The target is an HTH LytTR-type domain-containing protein from Enterococcus.

Target sequence: MDKGVKIQLEIGREWVQPEVQIRAAEEQIGARIARCFDTYQEEQLVIKVKDASVFVTKADIVYIEIFNKIVTLYTENEVYSFRRSLAALKEELPSGQFLQVSKSALVNTKAIQKLEVAFSGNLYAYLKNGQKITVSRRFVEQLKQHLGMNERRRFL

Starting nanobody, numbered sequentially along the chain: EVQLVESGGGVVQPGGSLRLSCAASGFTISDYYSYWYRQAAGIERELIASITDDGDTNYVDSVKGRFTISRDNSENTMYLQMNSLRAEDTGLYYCASIVAIDPSLPGRGRLYWGQGTLVTVSS

Predicted complex (target, then binder):
Amino acid sequence: MDKGVKIQLEIGREWVQPEVQIRAAEEQIGARIARCFDTYQEEQLVIKVKDASVFVTKADIVYIEIFNKIVTLYTENEVYSFRRSLAALKEELPSGQFLQVSKSALVNTKAIQKLEVAFSGNLYAYLKNGQKITVSRRFVEQLKQHLGMNERRRFL
Amino acid sequence: EVQLVESGGGVVQPGGSLRLSCAASGFTISDYYSYWYRQAAGIERELIASITDDGDTNYVDSVKGRFTISRDNSENTMYLQMNSLRAEDTGLYYCASIVAIDPSLPGRGRLYWGQGTLVTVSS
Repeated sequence: MDKGVKIQLEIGREWVQPEVQIRAAEEQIGARIARCFDTYQEEQLVIKVKDASVFVTKADIVYIEIFNKIVTLYTENEVYSFRRSLAALKEELPSGQFLQVSKSALVNTKAIQKLEVAFSGNLYAYLKNGQKITVSRRFVEQLKQHLGMNERRRFL
Repeated sequence: EVQLVESGGGVVQPGGSLRLSCAASGFTISDYYSYWYRQAAGIERELIASITDDGDTNYVDSVKGRFTISRDNSENTMYLQMNSLRAEDTGLYYCASIVAIDPSLPGRGRLYWGQGTLVTVSS
């Protein structure tokens, strides 16, 4: 009889550092389960602000603008500003989830709620945090392919 | 309470100049990143200039060489000096700052906006 992993959640302000307990019949099984958490730290984008490290959950990122290494990063409810190159951000973020939408911007494709045809081959993308952004013509086909919009679907 | 108030907009001929002001209250403007945006009728708000807490400035190509962002920390005010104005510079100009929600949590901020000041470039 195969069973999935039983998960129990205990949520409270006293859990300053999150904790996972693994109970398994064999060391190999327990070790394989533990390795699923090796990427927990990689779920965070690390931002250096003066003398501090600030952690932003990658899945919470909606939109990123880069203006000569000055980054404005939008989550659903918060905005972060820091220094980072576009190239560095593209390496640190999952390439299957974050796509370039202009020469100076990345979008989390899971945050897109609606696409609308805009002028001159551009698109407007409406994001879950209420932002409306322009997808530049050069990047439109890449976005459509990623969203599965090219073959059997109508375009906006 | 965090507040930004723009002023200095008006009507100007092509080739003319204006200086916009953004007075900040409830925070020290030099502690944070600040921005000028503009919005022409029927178009999305566009970032045009920025200044970091360290004083580094950046501009979009369409305004580079014509516009200068600066601030006066003694007056807690940011400025946009606009020279060689063109008809396409017409629009509503907003200042904005990313201000910490909690000063003890660096990097976490909220974007605050002014109400805007209108610039019209017409002959």

Every structure and outcome here comes from computational prediction, and none has been confirmed by experiment.

Problem 1. In the binder's CDR2, Thr52 rests against target Ile70, while Asn58 contacts target Phe67 and hydrogen-bonds to target Asn68. What does T52D/N58K do?

Solution. The modelled interface deteriorates sharply, and the starting design remains the running best. The variant cannot be placed reliably on the target. Two new charges may suit this largely nonpolar patch poorly, though their effects cannot be separated.

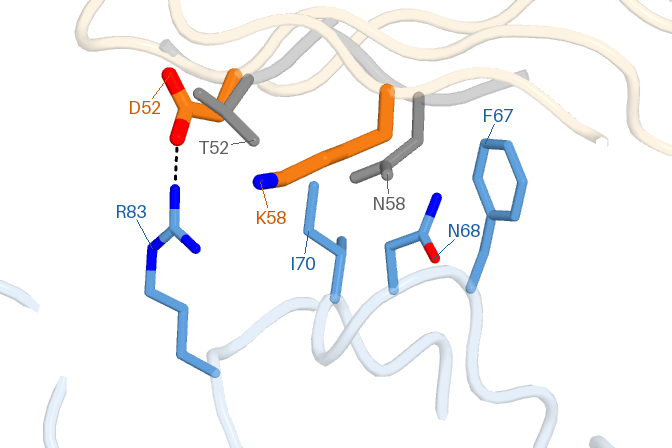
T52D/N58K beside target Phe67, Asn68, Ile70 and Arg83, with old side chains gray, new ones orange and target residues blue. In every panel, a dashed line is a polar contact in that particular model; some don't hold up in repeat predictions, and the text doesn't count them.

Problem 2. Arg108 in the binder's CDR3 lies against target Tyr80 and forms a salt bridge with target Glu78. How does R108S fare?

Solution. Predicted binding is reduced, and no dependable binding geometry emerges. Serine probably lacks both the charge to pair with the glutamate and the length to reach along the ring.

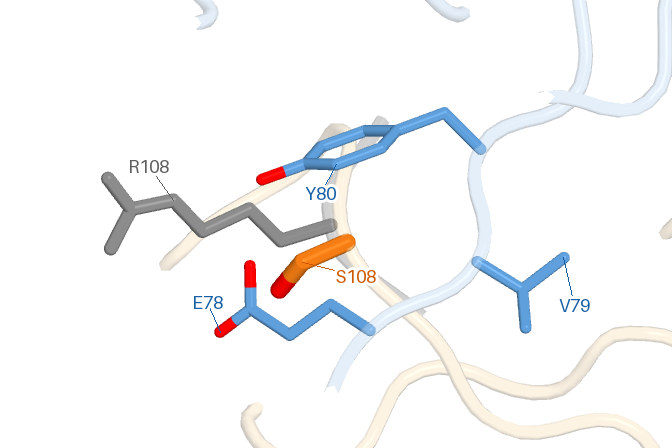
R108S with target Glu78, Val79 and Tyr80.

Problem 3. Binder Tyr33 in CDR1 contacts target Ile70 and Ser81, whereas Ser104 in CDR3 has no consistent partner. What follows from Y33I/S104R?

Solution. The modelled interface improves, and both changes enter the running best. Binder Ile33 only grazes the tyrosine's former partners, and binder Arg104 sits near the like charge of target Arg13. These contacts do not explain the gain, and neither change can be credited alone.

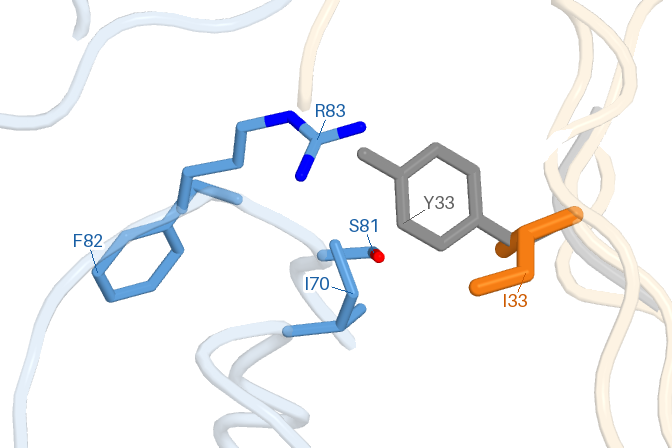
Y33I with target Ile70, Ser81, Phe82 and Arg83.

Problem 4. In CDR3, binder Ile101 leans on target Glu78, and binder Asp102 forms a salt bridge with target Arg13. What is the effect of I101Y/D102Y?

Solution. Predicted binding is greatly reduced, leaving the new contacts uncertain. Losing the charge pair is a plausible cause, as is the difficulty of fitting two adjacent rings into the loop.

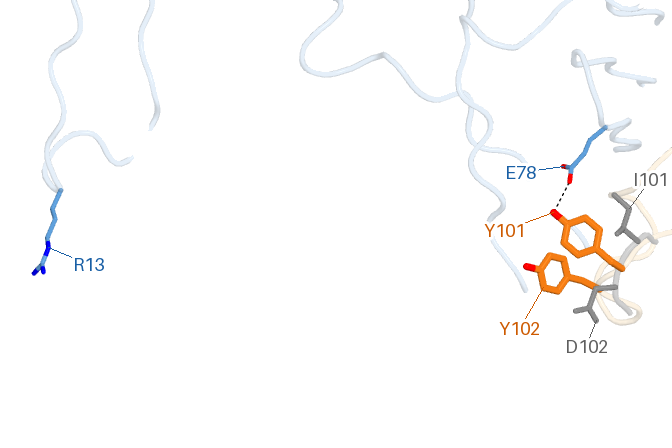
I101Y/D102Y near target Arg13 and Glu78.

Problem 5. Binder Leu105 contacts target Arg13, and Gly107, also in CDR3, brushes target Val49, Val79 and Tyr80. How does L105R/G107L compare with the running best?

Solution. The modelled interface deteriorates severely, and the binder's position becomes unclear. The new arginine may repel target Arg13, while leucine may crowd a turn that relies on glycine's small size and flexibility.

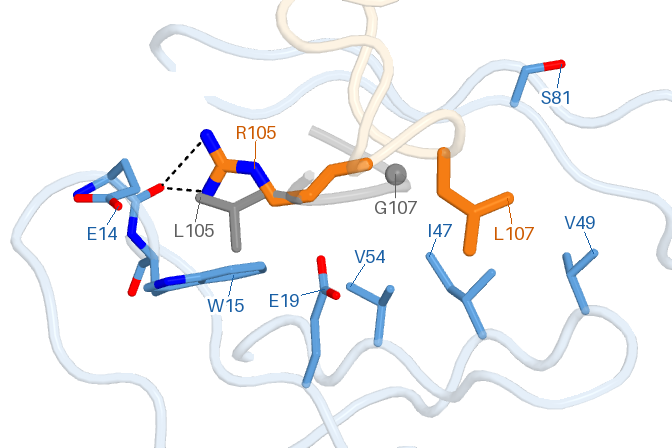
L105R/G107L amid target residues including Glu14, Trp15, Val49 and Ser81.

Problem 6. Binder Ile101 touches target Glu78, and binder Gly109 shares a backbone-to-backbone hydrogen bond with target Val79. What happens with I101K/G109Y in CDR3?

Solution. There is a large reduction in predicted binding, with no trustworthy placement. Lysine could in principle pair with the glutamate, but a tyrosine in place of glycine may keep the two backbones apart.

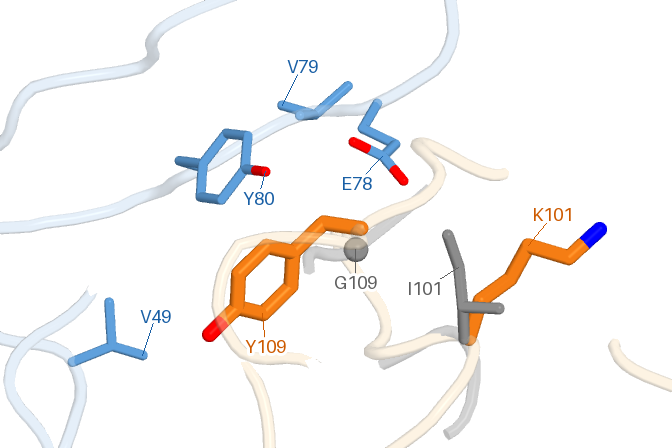
I101K/G109Y laid onto the earlier design's pose, with target Val49, Glu78, Val79 and Tyr80.

Problem 7. Binder Ile33 lightly touches target Ile70 and Ser81, and Pro106 in CDR3 skims target Val16, Val49, Ala52 and Val54. What does I33L/P106Y bring?

Solution. The modelled interface deteriorates markedly. Binder Leu33 now settles against target Ile70, and binder Tyr106 against target Val49 and Lys50, so the contacts alone do not account for the loss. Proline's constraint on the loop may matter more than the added packing.

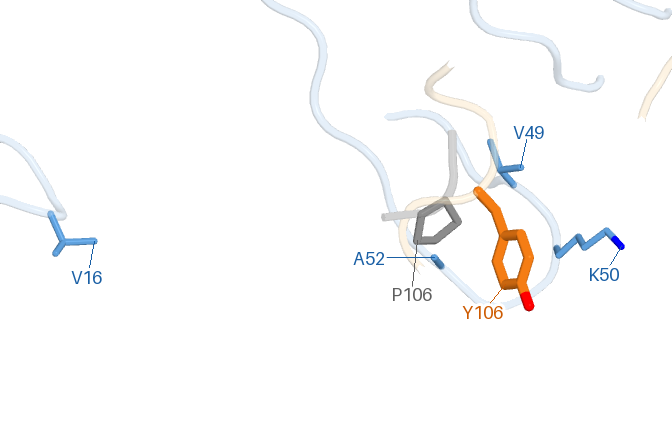
P106Y with target Val16, Val49, Lys50 and Ala52.

Problem 8. Tyr35 in the binder's CDR1 hydrogen-bonds to target Thr72. What is the result of Y35L?

Solution. This single change greatly reduces predicted binding, and the complex has no reliable arrangement. Leucine is shorter and has no hydroxyl, which suggests that this position needs to reach a polar partner on the target's strands.

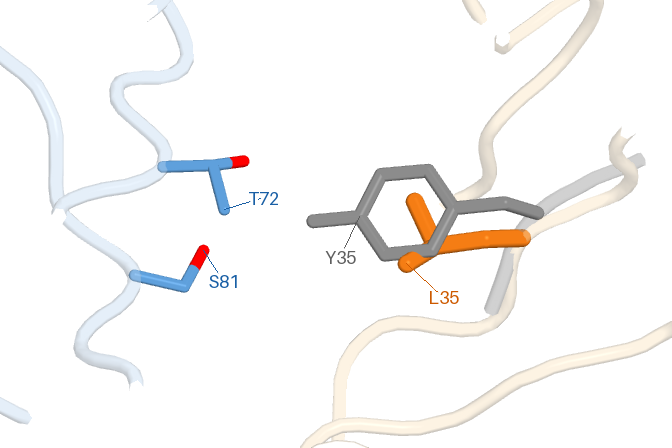
Y35L near target Thr72 and Ser81.

Problem 9. Binder Ile98 sits against target Val79, and binder Asp102 pairs with target Arg13. How does the CDR3 variant I98F/D102W perform?

Solution. The modelled interface deteriorates badly, and new contacts cannot be assigned. Phenylalanine may be too bulky for the contact with valine, and tryptophan cannot keep the salt bridge.

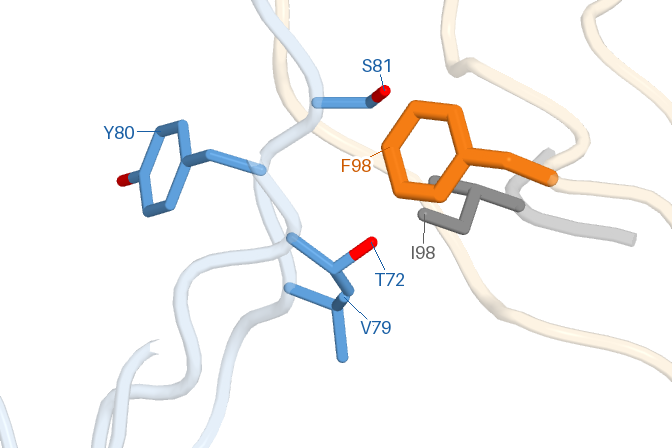
I98F with target Thr72, Val79, Tyr80 and Ser81.

Problem 10. Ser50 in the binder's CDR2 touches target Phe67, while binder Asp102 has its salt bridge to target Arg13. What comes of S50W/D102E?

Solution. Predicted binding is much reduced, with the docking left uncertain. Tryptophan may overfill the space beside the target's ring. Glutamate keeps the negative charge, but its extra length could misplace it.

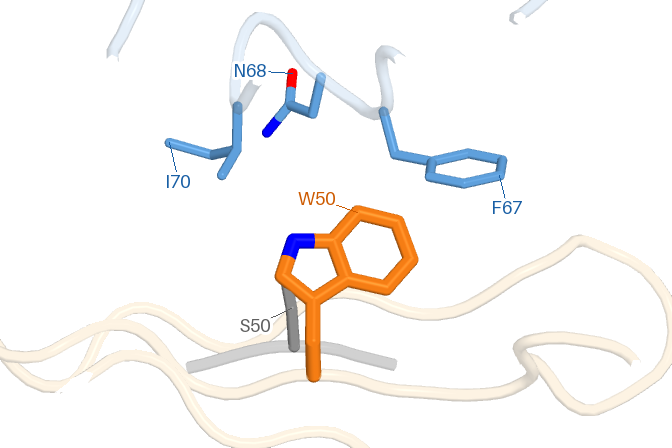
S50W beside target Phe67, Asn68 and Ile70.

Problem 11. Binder Tyr35 hydrogen-bonds to target Thr72, and binder Asn58 does so to target Asn68 while touching target Phe67. What does Y35L/N58F do?

Solution. The modelled interface deteriorates steeply, and no credible placement results. Both side chains lose their hydrogen-bonding groups. Since Y35L alone causes a large loss, this shows only that N58F fails to rescue it.

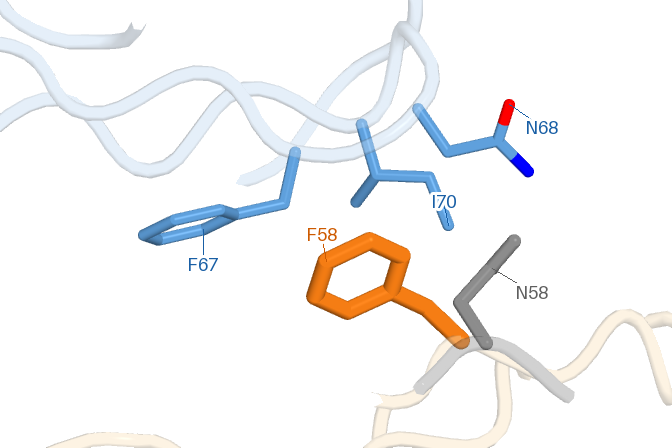
N58F beside target Phe67, Asn68 and Ile70.

Problem 12. In the running best, binder Thr52 has only glancing contact with target Ile70 and Arg83, as does binder Pro106 with the nonpolar patch around target Val49. How does T52I/P106Y fare?

Solution. Predicted binding is strongly reduced, and the binder's orientation is unresolved. Both variants containing P106Y lose heavily, consistent with proline shaping CDR3, although neither isolates that change.

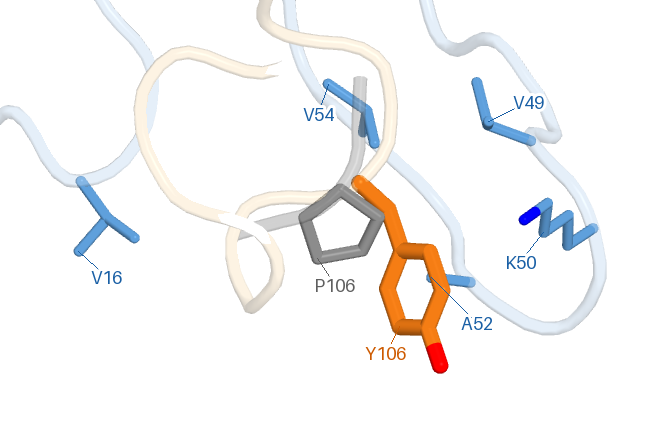
P106Y with target Val16, Val49, Lys50, Ala52 and Val54.

Problem 13. Binder Ser50 contacts target Phe67, and Leu111 in CDR3 just reaches target Tyr74 and Val79. What is the effect of S50Q/L111I?

Solution. Predicted binding is improved, and the pair joins Y33I/S104R in the running best. Binder Gln50 spans target Phe67 and Ile70, and binder Ile111 sits firmly against target Val79. Glutamine may add reach without tryptophan's rigid bulk, and isoleucine's branching may fit the valine better. Either or both could be responsible.

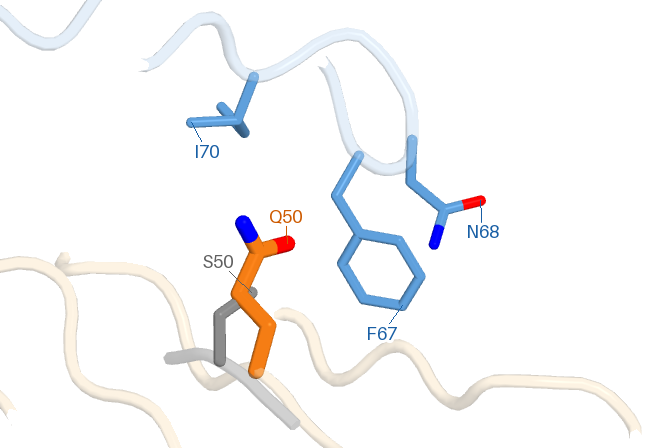
S50Q beside target Phe67, Asn68 and Ile70.

Problem 14. Tyr32 in the binder's CDR1 makes no persistent contact with the target. What happens with Y32Q?

Solution. The modelled interface improves greatly, and the change is carried forward. Binder Gln32 has no regular partner either, but the nanobody shifts. Binder Tyr35 moves its hydrogen bond from target Thr72 to Ser81. In the binder's framework, Glu46 gains contact with target Phe67 and Leu47 with target Ile70, while binder Gln50 and Asn58 leave target Phe67. The effect seems indirect, perhaps arising from the shape of CDR1.

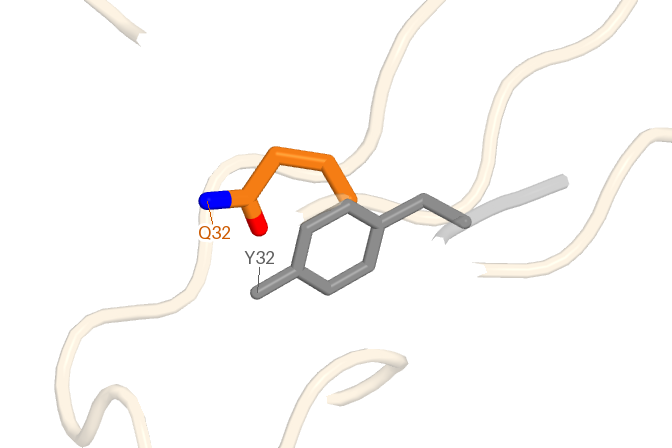
Y32Q, with no target residue near enough to be drawn.

Problem 15. Target Lys50 now forms a salt bridge with Asp54 in the binder's CDR2 and rests against binder Pro106. How does D54Y/P106W compare with the running best?

Solution. Predicted binding is sharply reduced. Binder Tyr54 finds no lasting partner, and binder Trp106 contacts target Ala52. The nanobody shifts, returning its Tyr35 to target Thr72 and its Glu44 to a salt bridge with target Lys132, and losing the new contacts of its Glu46 and Leu47. The hold on target Lys50 may help maintain the favored orientation.

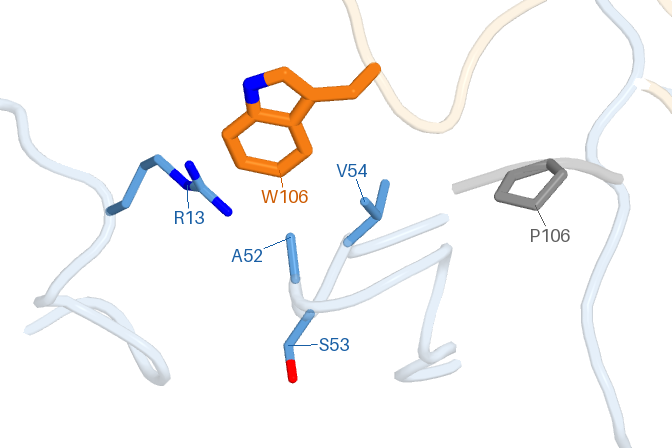
P106W with target Arg13, Ala52, Ser53 and Val54, the old binder laid onto the new pose.

Problem 16. Ile111 in the binder's CDR3 nestles against target Val79. What does I111T do?

Solution. The modelled interface deteriorates greatly. Binder Thr111 only brushes target Tyr74 and Val79, and the nanobody moves. Its Tyr35 returns to target Thr72, its Tyr37 loses a hydrogen bond to target Glu65, and its Glu46 leaves target Phe67. Threonine is branched like isoleucine but smaller and polar, so nonpolar bulk appears to matter here.

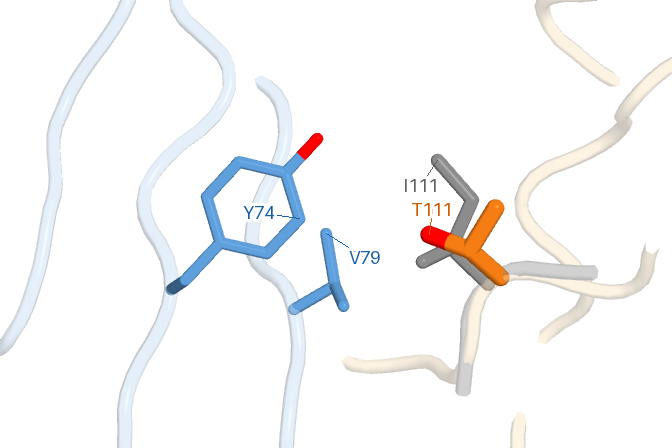
I111T near target Tyr74 and Val79.

Problem 17. The backbones of binder Gly107 and Gly109 hydrogen-bond to those of target Ser81 and Val79, respectively. What follows from G107T/G109W?

Solution. Predicted binding is severely reduced, and the variant has no well-defined position. Adding side chains probably keeps CDR3 from lying closely along the target strand, though the loss cannot be assigned to either position.

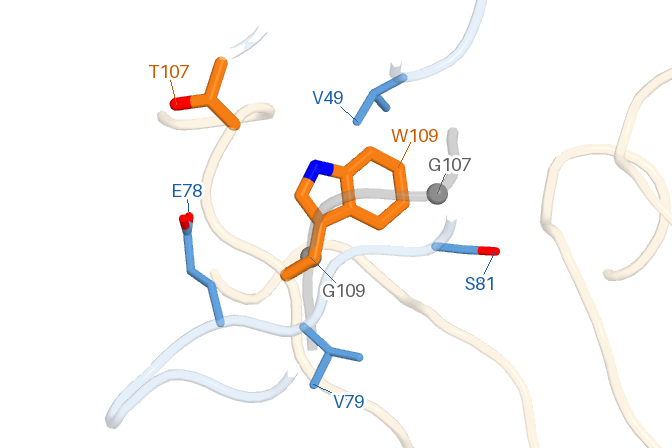
G107T/G109W laid onto the earlier design's pose, with target Val49, Glu78, Val79 and Ser81.

The best design overall carries Y32Q/Y33I/S50Q/S104R/L111I, and its modelled interface is confidently predicted and much improved over the start.

Final sequence: EVQLVESGGGVVQPGGSLRLSCAASGFTISDQISYWYRQAAGIERELIAQITDDGDTNYVDSVKGRFTISRDNSENTMYLQMNSLRAEDTGLYYCASIVAIDPRLPGRGRIYWGQGTLVTVSS

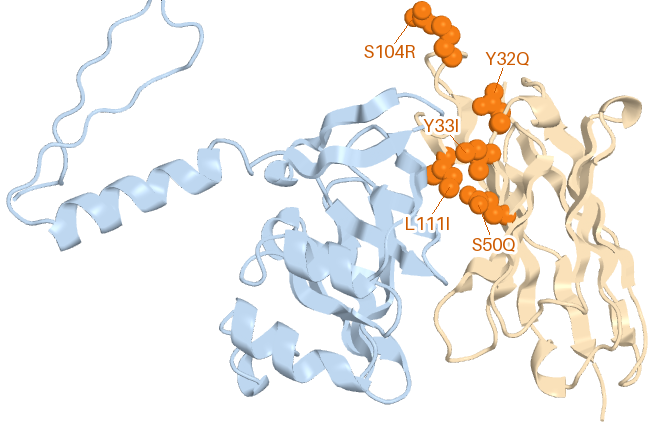
The whole final complex, with the target pale blue, the binder pale orange and the side chains that differ from the start as orange spheres.

The predictions favor a binder whose CDR3 runs along the target strand from Glu78 to Ser81. Binder Gly107 and Gly109 supply backbone hydrogen bonds, binder Arg108 offers a long, positive side chain to target Glu78 and Tyr80, and binder Ile98 and Ile111 give target Val79 nonpolar partners.

Around this core, they favor hydrogen bonds from binder Tyr35 and Gln50 to target Ser81, from binder Tyr37 to target Glu65, and from the backbone of binder Tyr59 to target Asn68. The binder's acidic Asp53 and Asp54, together with its Pro106, engage target Lys50, while its Glu46, Leu47, Gln50 and Asn58 cover the patch formed by target Phe67 and Ile70. Glutamine is preferred to tyrosine at binder position 32, despite lacking a consistent contact.

The clearest things to avoid, each seen in a single change, are shortening binder Tyr35 to leucine, Arg108 to serine or Ile111 to threonine. On the weaker evidence of paired changes, the predictions also disfavor replacing the binder's Gly107 and Gly109, putting aromatic rings in place of its Asp54, Asp102 or Pro106, and introducing charges at its positions 52 and 58.